# How a nanobody reads the surface of a ribosomal subunit interface protein

The binder covers a strand near the target's N-terminus, the loop that follows, and one face of the next helix. The target is a ribosomal subunit interface protein from Bacteroidales, possibly just one domain of it.

Target sequence: MNVRIKAIHFEIADRLVNFINKKTERIGRRNPEIDTFDVNLNLIKPETALNKEVTIRVAIPQNGEIVASKTADTFEEAFDVAVEAVEKQLEKRAARNK

Starting nanobody: QVQLVESGGGVVQTGDSLMLSCTVSGHTSSDYYVGWFRQTPRKQREFVAAIRWSGNLIIYGNSVKGRFTVSRDNAKNMVYLRMNSLKPEDTAVYFCAVIGSKGLFSSRPEDAAYWGQGTQVTVSS

Predicted complex (target, then binder):
Amino acid sequence: MNVRIKAIHFEIADRLVNFINKKTERIGRRNPEIDTFDVNLNLIKPETALNKEVTIRVAIPQNGEIVASKTADTFEEAFDVAVEAVEKQLEKRAARNK
Amino acid sequence: QVQLVESGGGVVQTGDSLMLSCTVSGHTSSDYYVGWFRQTPRKQREFVAAIRWSGNLIIYGNSVKGRFTVSRDNAKNMVYLRMNSLKPEDTAVYFCAVIGSKGLFSSRPEDAAYWGQGTQVTVSS
């Protein structure tokens, strides 16, 4: 599984990159079919609430793409909620392929 | 323009240690990662490890789980890969690369900006 972490409209701190990478590694161990795990972090409007957006795109060979996008007051929270949405879609897809 | 030169490859036994070196010349930026990939015949290049040139962030690939360490010496323009507890599965050509940019980290080989020529590591049983 390959990982891509991109920050848009802000400079991402090393601790946030490490936070995302560690959680992504855990997901990859649980889901060996995943080819790529793309994380886009976007600061929407600096002066507004819930302005930290995380979009996760997961590519699975022969099965297309899973996408989830969430906003929160921190990127860590937005990432965790987006991961939860991705994991639910992964579980649903696995049940259908039985 | 950046040039990368690997050295330190060779033939070793299972359980041995080996250190690879990468000289990075031409240009360095605090926003880049310098890292290591490896390739076996008929497979895509696999991410091994990366270190941010001017930061404290180090990222390891899953397959090297605490056996490998990456370090740098900015004064010498060097990045190192220390490989411990080597296994036959670690046999590969090891490449040094400049990966990522400001605001981007990627373990994808296609996102690397510059590559070295590679150095062969062979681990015998």
């Amino acid at each position: 599984m390959n990982v891509r972490i991109k920050a848009i409209h802000f400079e991402i701190a090393d601790r946030l990159v490490n936070f995302i990478n560690k959680k992504t590694e855990r997901i990859g161990r649980r889901n060996p079919e995943i080819d790529t795990f793309d994380v886009n972090l976007n600061l929407i409007k600096p002066e507004t609430a819930l302005n930290k957006e995380v979009t996760i795109r997961v590519a699975i060979p022969q099965n297309g793409e899973i996408v989830a996008s969430k906003t929160a007051d921190t990127f860590e929270e937005a990432f965790d909620v987006a991961v939860e949405a991705v994991e639910k879609q992964l579980e649903k897809r696995a049940a259908r392929n039985k | 323009q950046v040039q990368l030169v690997e050295s330190g490859g060779g033939v070793v036994q299972t359980g041995d240690s080996l250190m690879l070196s990468c000289t990075v010349s031409g240009h360095t930026s605090s926003d880049y990662y310098v890292g290591w990939f490896r390739q076996t015949p008929r497979k895509q290049r696999e991410f091994v490890a990366a270190i941010r040139w001017s930061g404290n962030l180090i990222i390891y690939g899953n397959s090297v789980k605490g056996r490998f360490t990456v370090s740098r010496d900015n004064a010498k323009n060097m990045v190192y890969l220390r490989m411990n507890s080597l296994k036959p599965e670690d046999t590969a050509v090891y490449f040094c690369a400049v990966i990522g940019s400001k605001g981007l980290f990627s373990s994808r080989p296609e996102d690397a900006a510059y590559w070295g020529q590679g150095t062969q590591v062979t681990v015998s049983s």

All structures and effects on binding here are computed estimates, not measurements. Nanobody positions are numbered sequentially along the chain. Each step mutates the template, meaning the best design so far, and only an improvement is carried forward.

## Step 1

The binder's L57, in CDR2, rests against target D14, V17 and N18. Is there any binding benefit from L to G at position 57?

Prediction: None. It's a liability. G57 makes no lasting contact, and the binder sits differently. Removing the leucine probably takes away a support against the helix.

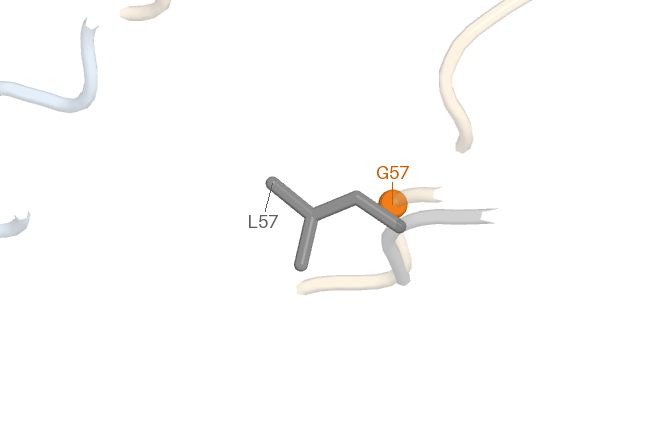
L to G at position 57, with the old side chain gray, the new residue orange and no target residue (otherwise blue) near enough to draw. In every panel, a dashed line is a polar contact in that particular model; a bond that most other predictions lack is treated as absent in the text.

## Step 2

The binder's D31, in CDR1, has no steady contact with the target. Does D to T at position 31 leave binding intact?

Prediction: Yes, and it improves it, so T31 joins the template. The threonine also stays clear of the target, and the contacts do not explain the gain.

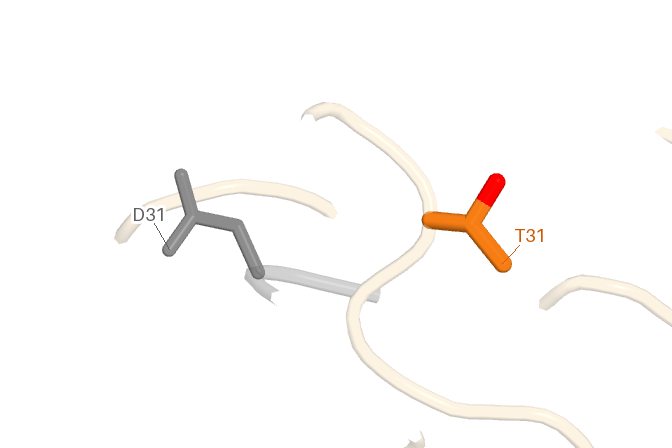
D to T at position 31, with no target residue near enough to draw.

## Step 3

The binder's G55, in CDR2, just grazes target D14. Does G to R at position 55 weaken or strengthen the grip?

Prediction: It weakens it. R55 lies against D14, binder I59 reaches target N21, and binder S107 hydrogen-bonds to target N2. Binder R108, however, loses its packing on R4 and its salt bridge with D38. The loop may need glycine's backbone freedom.

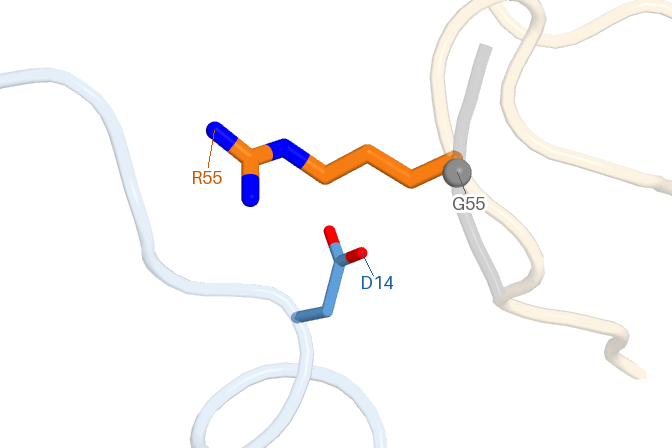
G to R at position 55, beside target D14.

## Step 4

The binder's D111, in CDR3, forms a salt bridge with target R4. True or false: D to N at position 111 strengthens binding.

Prediction: False; binding gets much weaker, and no reliable complex emerges. Asparagine is similar in size but neutral, which suggests that the negative charge matters.

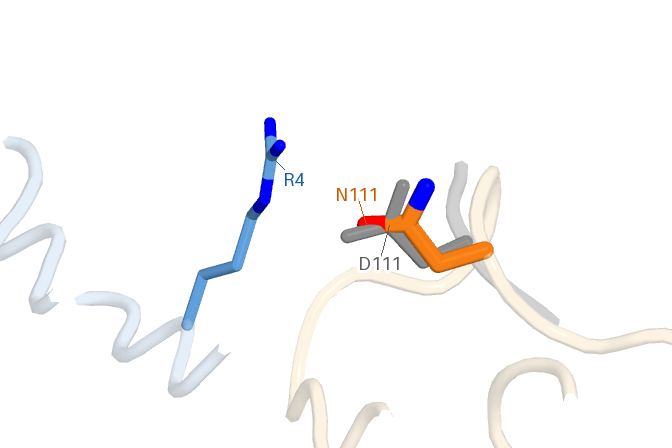
D to N at position 111, beside target R4.

## Step 5

Binder L57 leans on target D14, V17 and N18, while G103 in CDR3 hydrogen-bonds backbone to backbone with target A7. Is there any benefit from L to K at position 57 with G to V at position 103?

Prediction: None. The pair is a severe liability, leaving the binder's placement uncertain. Lysine may suit V17 poorly, or valine may crowd the paired backbones; the effects cannot be separated.

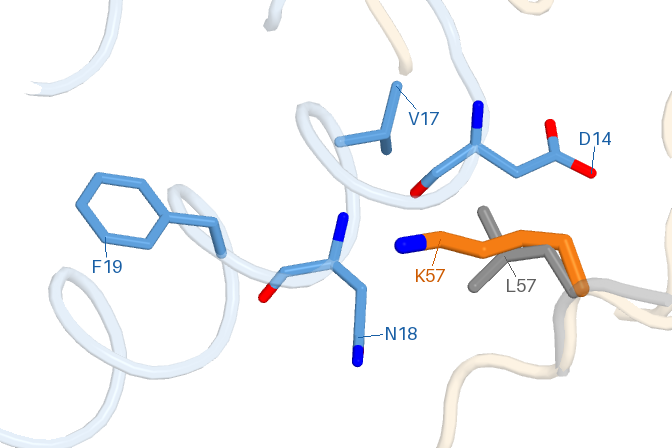
L to K at position 57, with target D14, V17, N18 and F19.

## Step 6

Binder G55 skims target D14. Binder R108, in CDR3, lies against target N2, T36 and the like-charged R4, and forms a salt bridge with D38. Does G to N at position 55 with R to M at position 108 leave binding intact?

Prediction: No, it badly impairs binding, and no dependable arrangement appears. Lost flexibility at 55 or lost charge at 108 could be responsible.

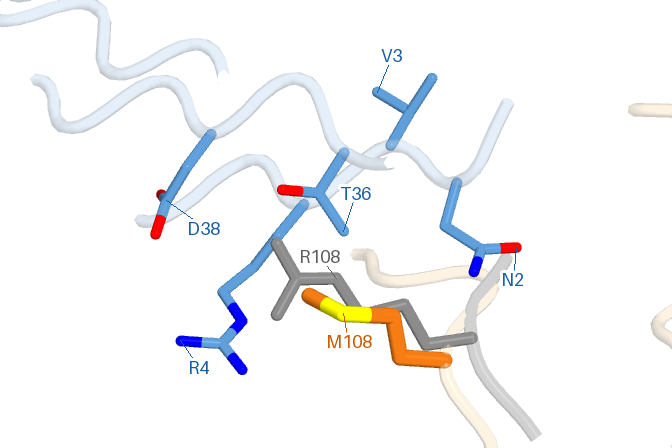
R to M at position 108, with target N2, V3, R4, T36 and D38.

## Step 7

The binder's R52, in CDR2, makes a salt bridge with target D14. Does R to E at position 52 weaken or strengthen the grip?

Prediction: It weakens it greatly, with no convincing docking left. Glutamate presumably repels the aspartate that arginine attracts.

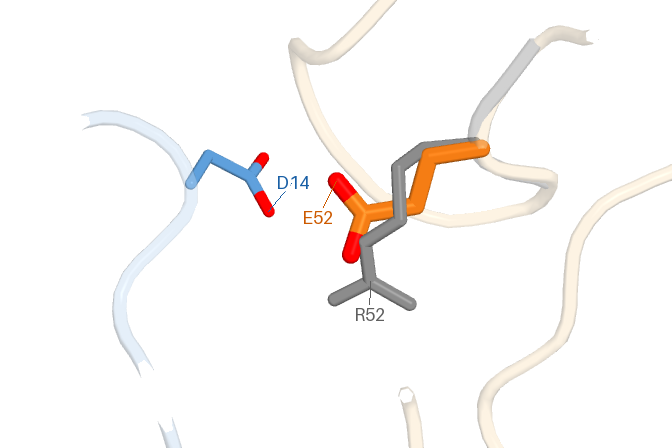
R to E at position 52, beside target D14.

## Step 8

Binder G55 sits at the fringe of target D14. True or false: G to P at position 55 strengthens binding.

Prediction: False; binding gets far weaker, and the complex is ill-defined. Proline restricts the backbone, so this result again suggests that the loop relies on glycine's freedom.

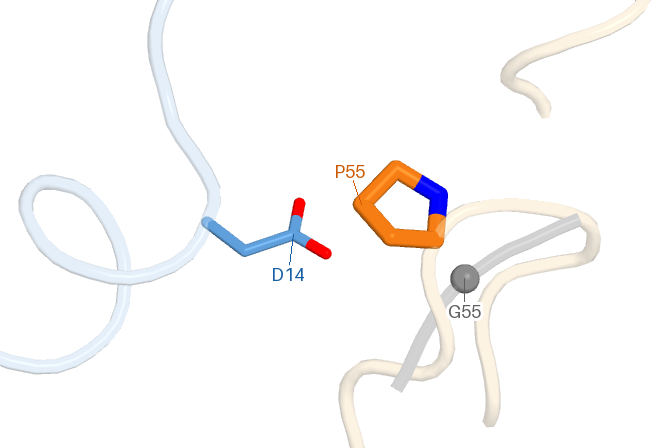
G to P at position 55, beside target D14.

## Step 9

Binder R52 pairs with target D14, and K102 in CDR3 only brushes target E11 in this template. Is there any benefit from R to Y at position 52 with K to N at position 102?

Prediction: None. They are a major liability, and the binder finds no clear seat. Both remove positive charge near acidic residues. The lost D14 salt bridge is a plausible cause, though neither mutation is tested alone.

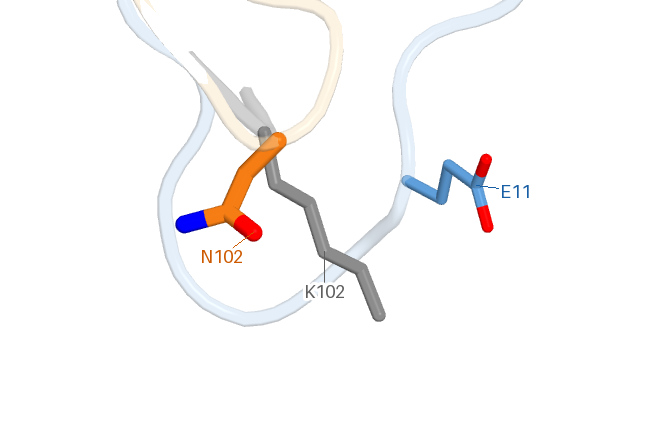
K to N at position 102, beside target E11.

## Step 10

Binder L57 covers target D14, V17 and N18, while R108 meets target N2, R4, T36 and D38. Does L to K at position 57 with R to H at position 108 leave binding intact?

Prediction: No, it impairs binding severely, and no trustworthy complex forms. Lysine puts charge on a partly nonpolar patch, and histidine lacks arginine's reach; either might be the cause.

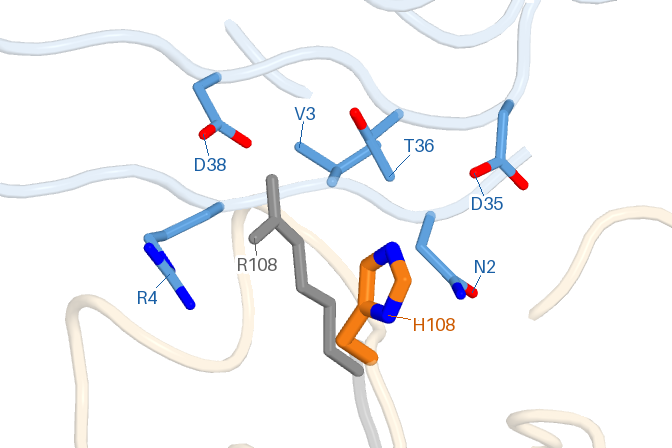
R to H at position 108, with target N2, R4, T36 and D38 among its neighbors.

## Step 11

Binder G103 bonds to the backbone of target A7, and D111 pairs with target R4. Does G to Y at position 103 with D to R at position 111 weaken or strengthen the grip?

Prediction: It weakens it sharply, leaving the docking unresolved. R111 would face another arginine, and Y103 adds bulk beside the strand, so both may contribute.

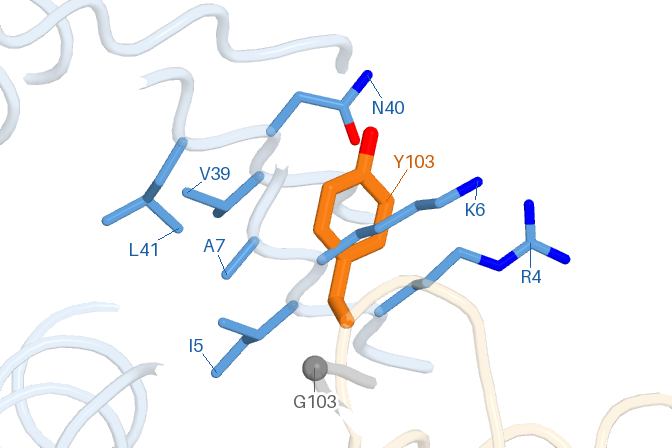
G to Y at position 103, near target R4 to A7 and V39 to L41.

## Step 12

Binder R108 touches target N2, R4 and T36 and is salt-bridged to D38. True or false: R to D at position 108 strengthens binding.

Prediction: False; binding gets much weaker. The binder relocates, with D108 against target Q89 and salt-bridged to K92. A short acidic side chain probably cannot cover the original patch and may be repelled by D38.

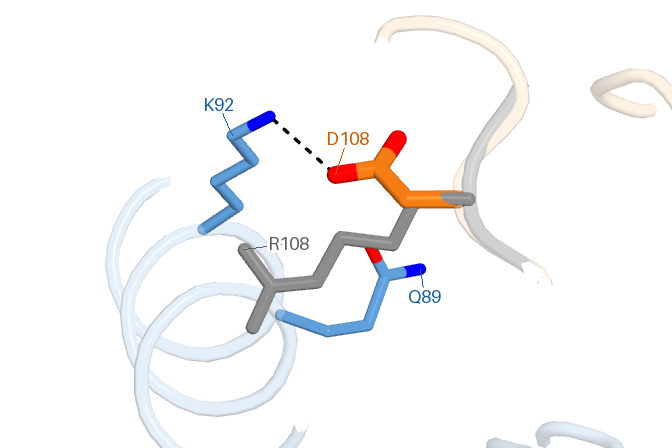
R to D at position 108, with target Q89 and K92.

## Step 13

The binder's L104, in CDR3, nestles against target R4 and K6. Is there any benefit from L to Y at position 104?

Prediction: None. It's a serious liability, with no credible placement. Leucine likely fits the hydrocarbon stems of these long side chains better than a broad, rigid ring does.

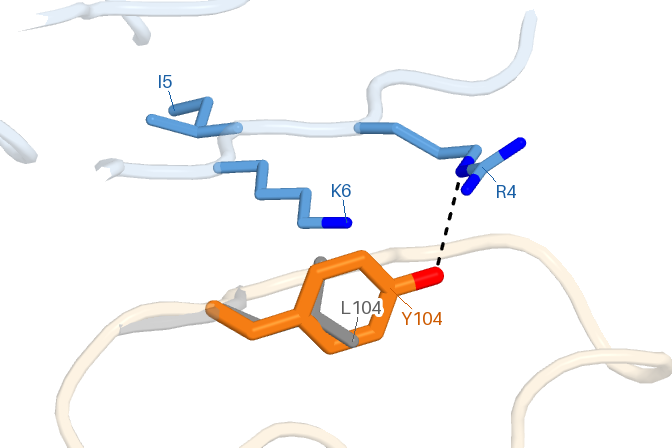
L to Y at position 104, with target R4, I5 and K6.

## Step 14

Binder G103 contacts target A7 through a backbone hydrogen bond. Does G to Y at position 103, on its own, leave binding intact?

Prediction: No, it impairs binding heavily. Y103 takes over L104's place on target R4 and K6. L104 instead bonds to the backbone of I5 and lies against I5 and I12, while R108 loses its bridge to D38. The added bulk seems to push CDR3 out of register with the strand.

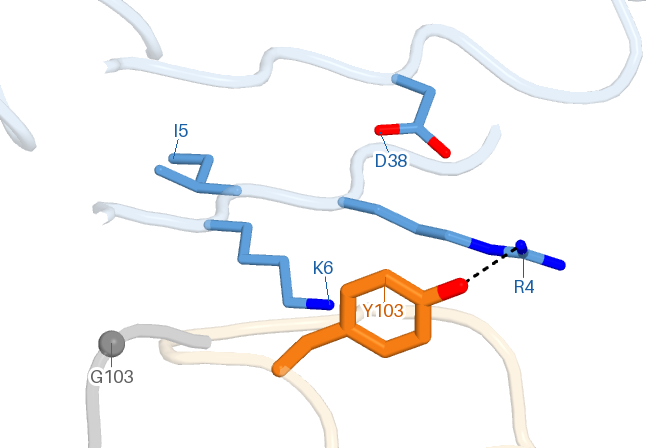
G to Y at position 103, with target R4, I5, K6 and D38.

## Step 15

Binder S29, in CDR1, has no lasting target contact, and F105 in CDR3 hydrogen-bonds backbone to backbone with target I5. Does S to L at position 29 with F to Y at position 105 weaken or strengthen the grip?

Prediction: It strengthens it greatly, and both mutations enter the template. Y105 keeps the backbone bond and now presses on target I5 and V17, while L29 stays off the target. Binder N56 gains a backbone hydrogen bond to D14, I59 meets N21, and K102 bonds to the backbone of I12. R108 gives up its packing on R4 and its bridge to D38. The tyrosine may settle the binder between strand and helix, but its share cannot be separated from that of L29.

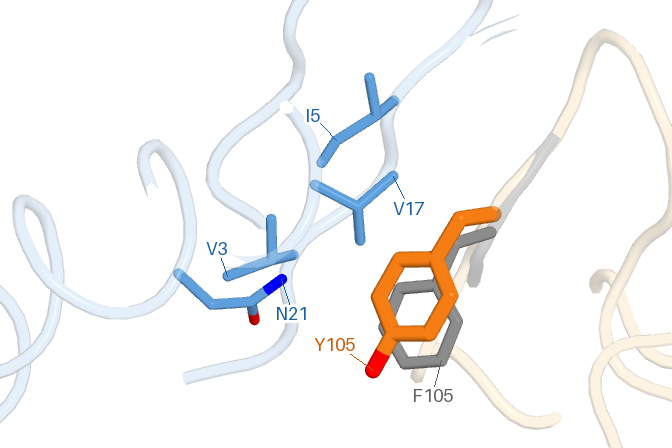
F to Y at position 105, with target V3, I5, V17 and N21.

## Step 16

Binder G55 lightly touches target D14, and Y105 engages target I5 and V17. True or false: G to W at position 55 with Y to L at position 105 strengthens binding.

Prediction: False; binding gets far weaker. The binder moves, putting W55 on target K70, V81 and A85, while L105 only grazes R96. Losing the glycine, the aromatic ring or both may undo the original fit.

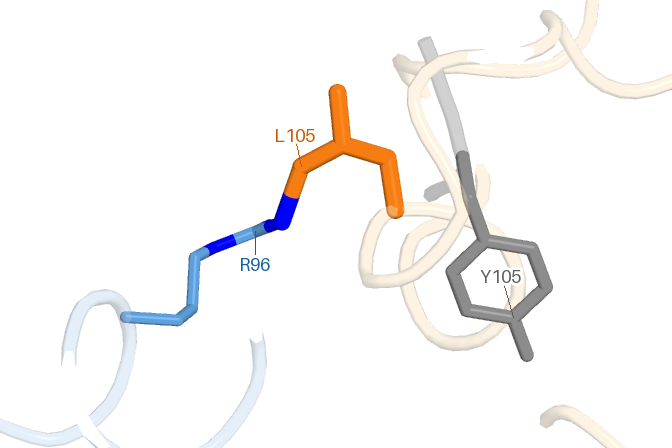
Y to L at position 105, with target R96.

## What does this target want from a binder?

The best design comes from step 15 and carries S to L at position 29, D to T at position 31 and F to Y at position 105. It is predicted to bind far better than the start, with a well-defined modelled interface.

Final nanobody: QVQLVESGGGVVQTGDSLMLSCTVSGHTLSTYYVGWFRQTPRKQREFVAAIRWSGNLIIYGNSVKGRFTVSRDNAKNMVYLRMNSLKPEDTAVYFCAVIGSKGLYSSRPEDAAYWGQGTQVTVSS

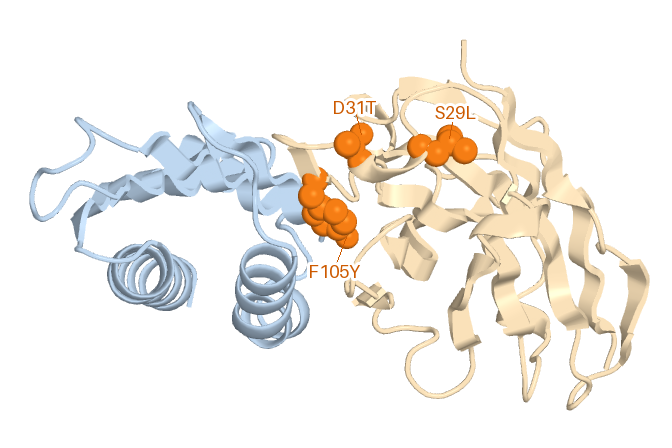
The final complex, with the target pale blue, the binder pale orange and the side chains that differ from the start as orange spheres.

Along the target's strand, the predictions favor a CDR3 whose backbone pairs with it: binder G103 with A7, Y105 with I5, and S107 with V3. They favor glycine at 103, leucine at 104 against R4 and K6, and an acid at 111 for R4. Arginine is preferred at 108, over N2 and T36, although its bridge to D38 appears dispensable. Tyrosine at 105, against I5 and V17, is favored in company with L29.

Along the helix, they favor a positive side chain at 52 for target D14, glycine at 55, and leucine at 57 against V17 and its neighbors. Binder I59 on N21, framework K65 salt-bridged to E25, and K102 on E11 and I12 extend the modelled interface.

The predictions argue against reversing the charge at 52 or 108, neutralizing 111, stripping the side chain from 57, replacing the glycines at 55 and 103, or putting tyrosine at 104. Positions away from the interface also deserve attention, since T31 improves predicted binding without any steady target contact.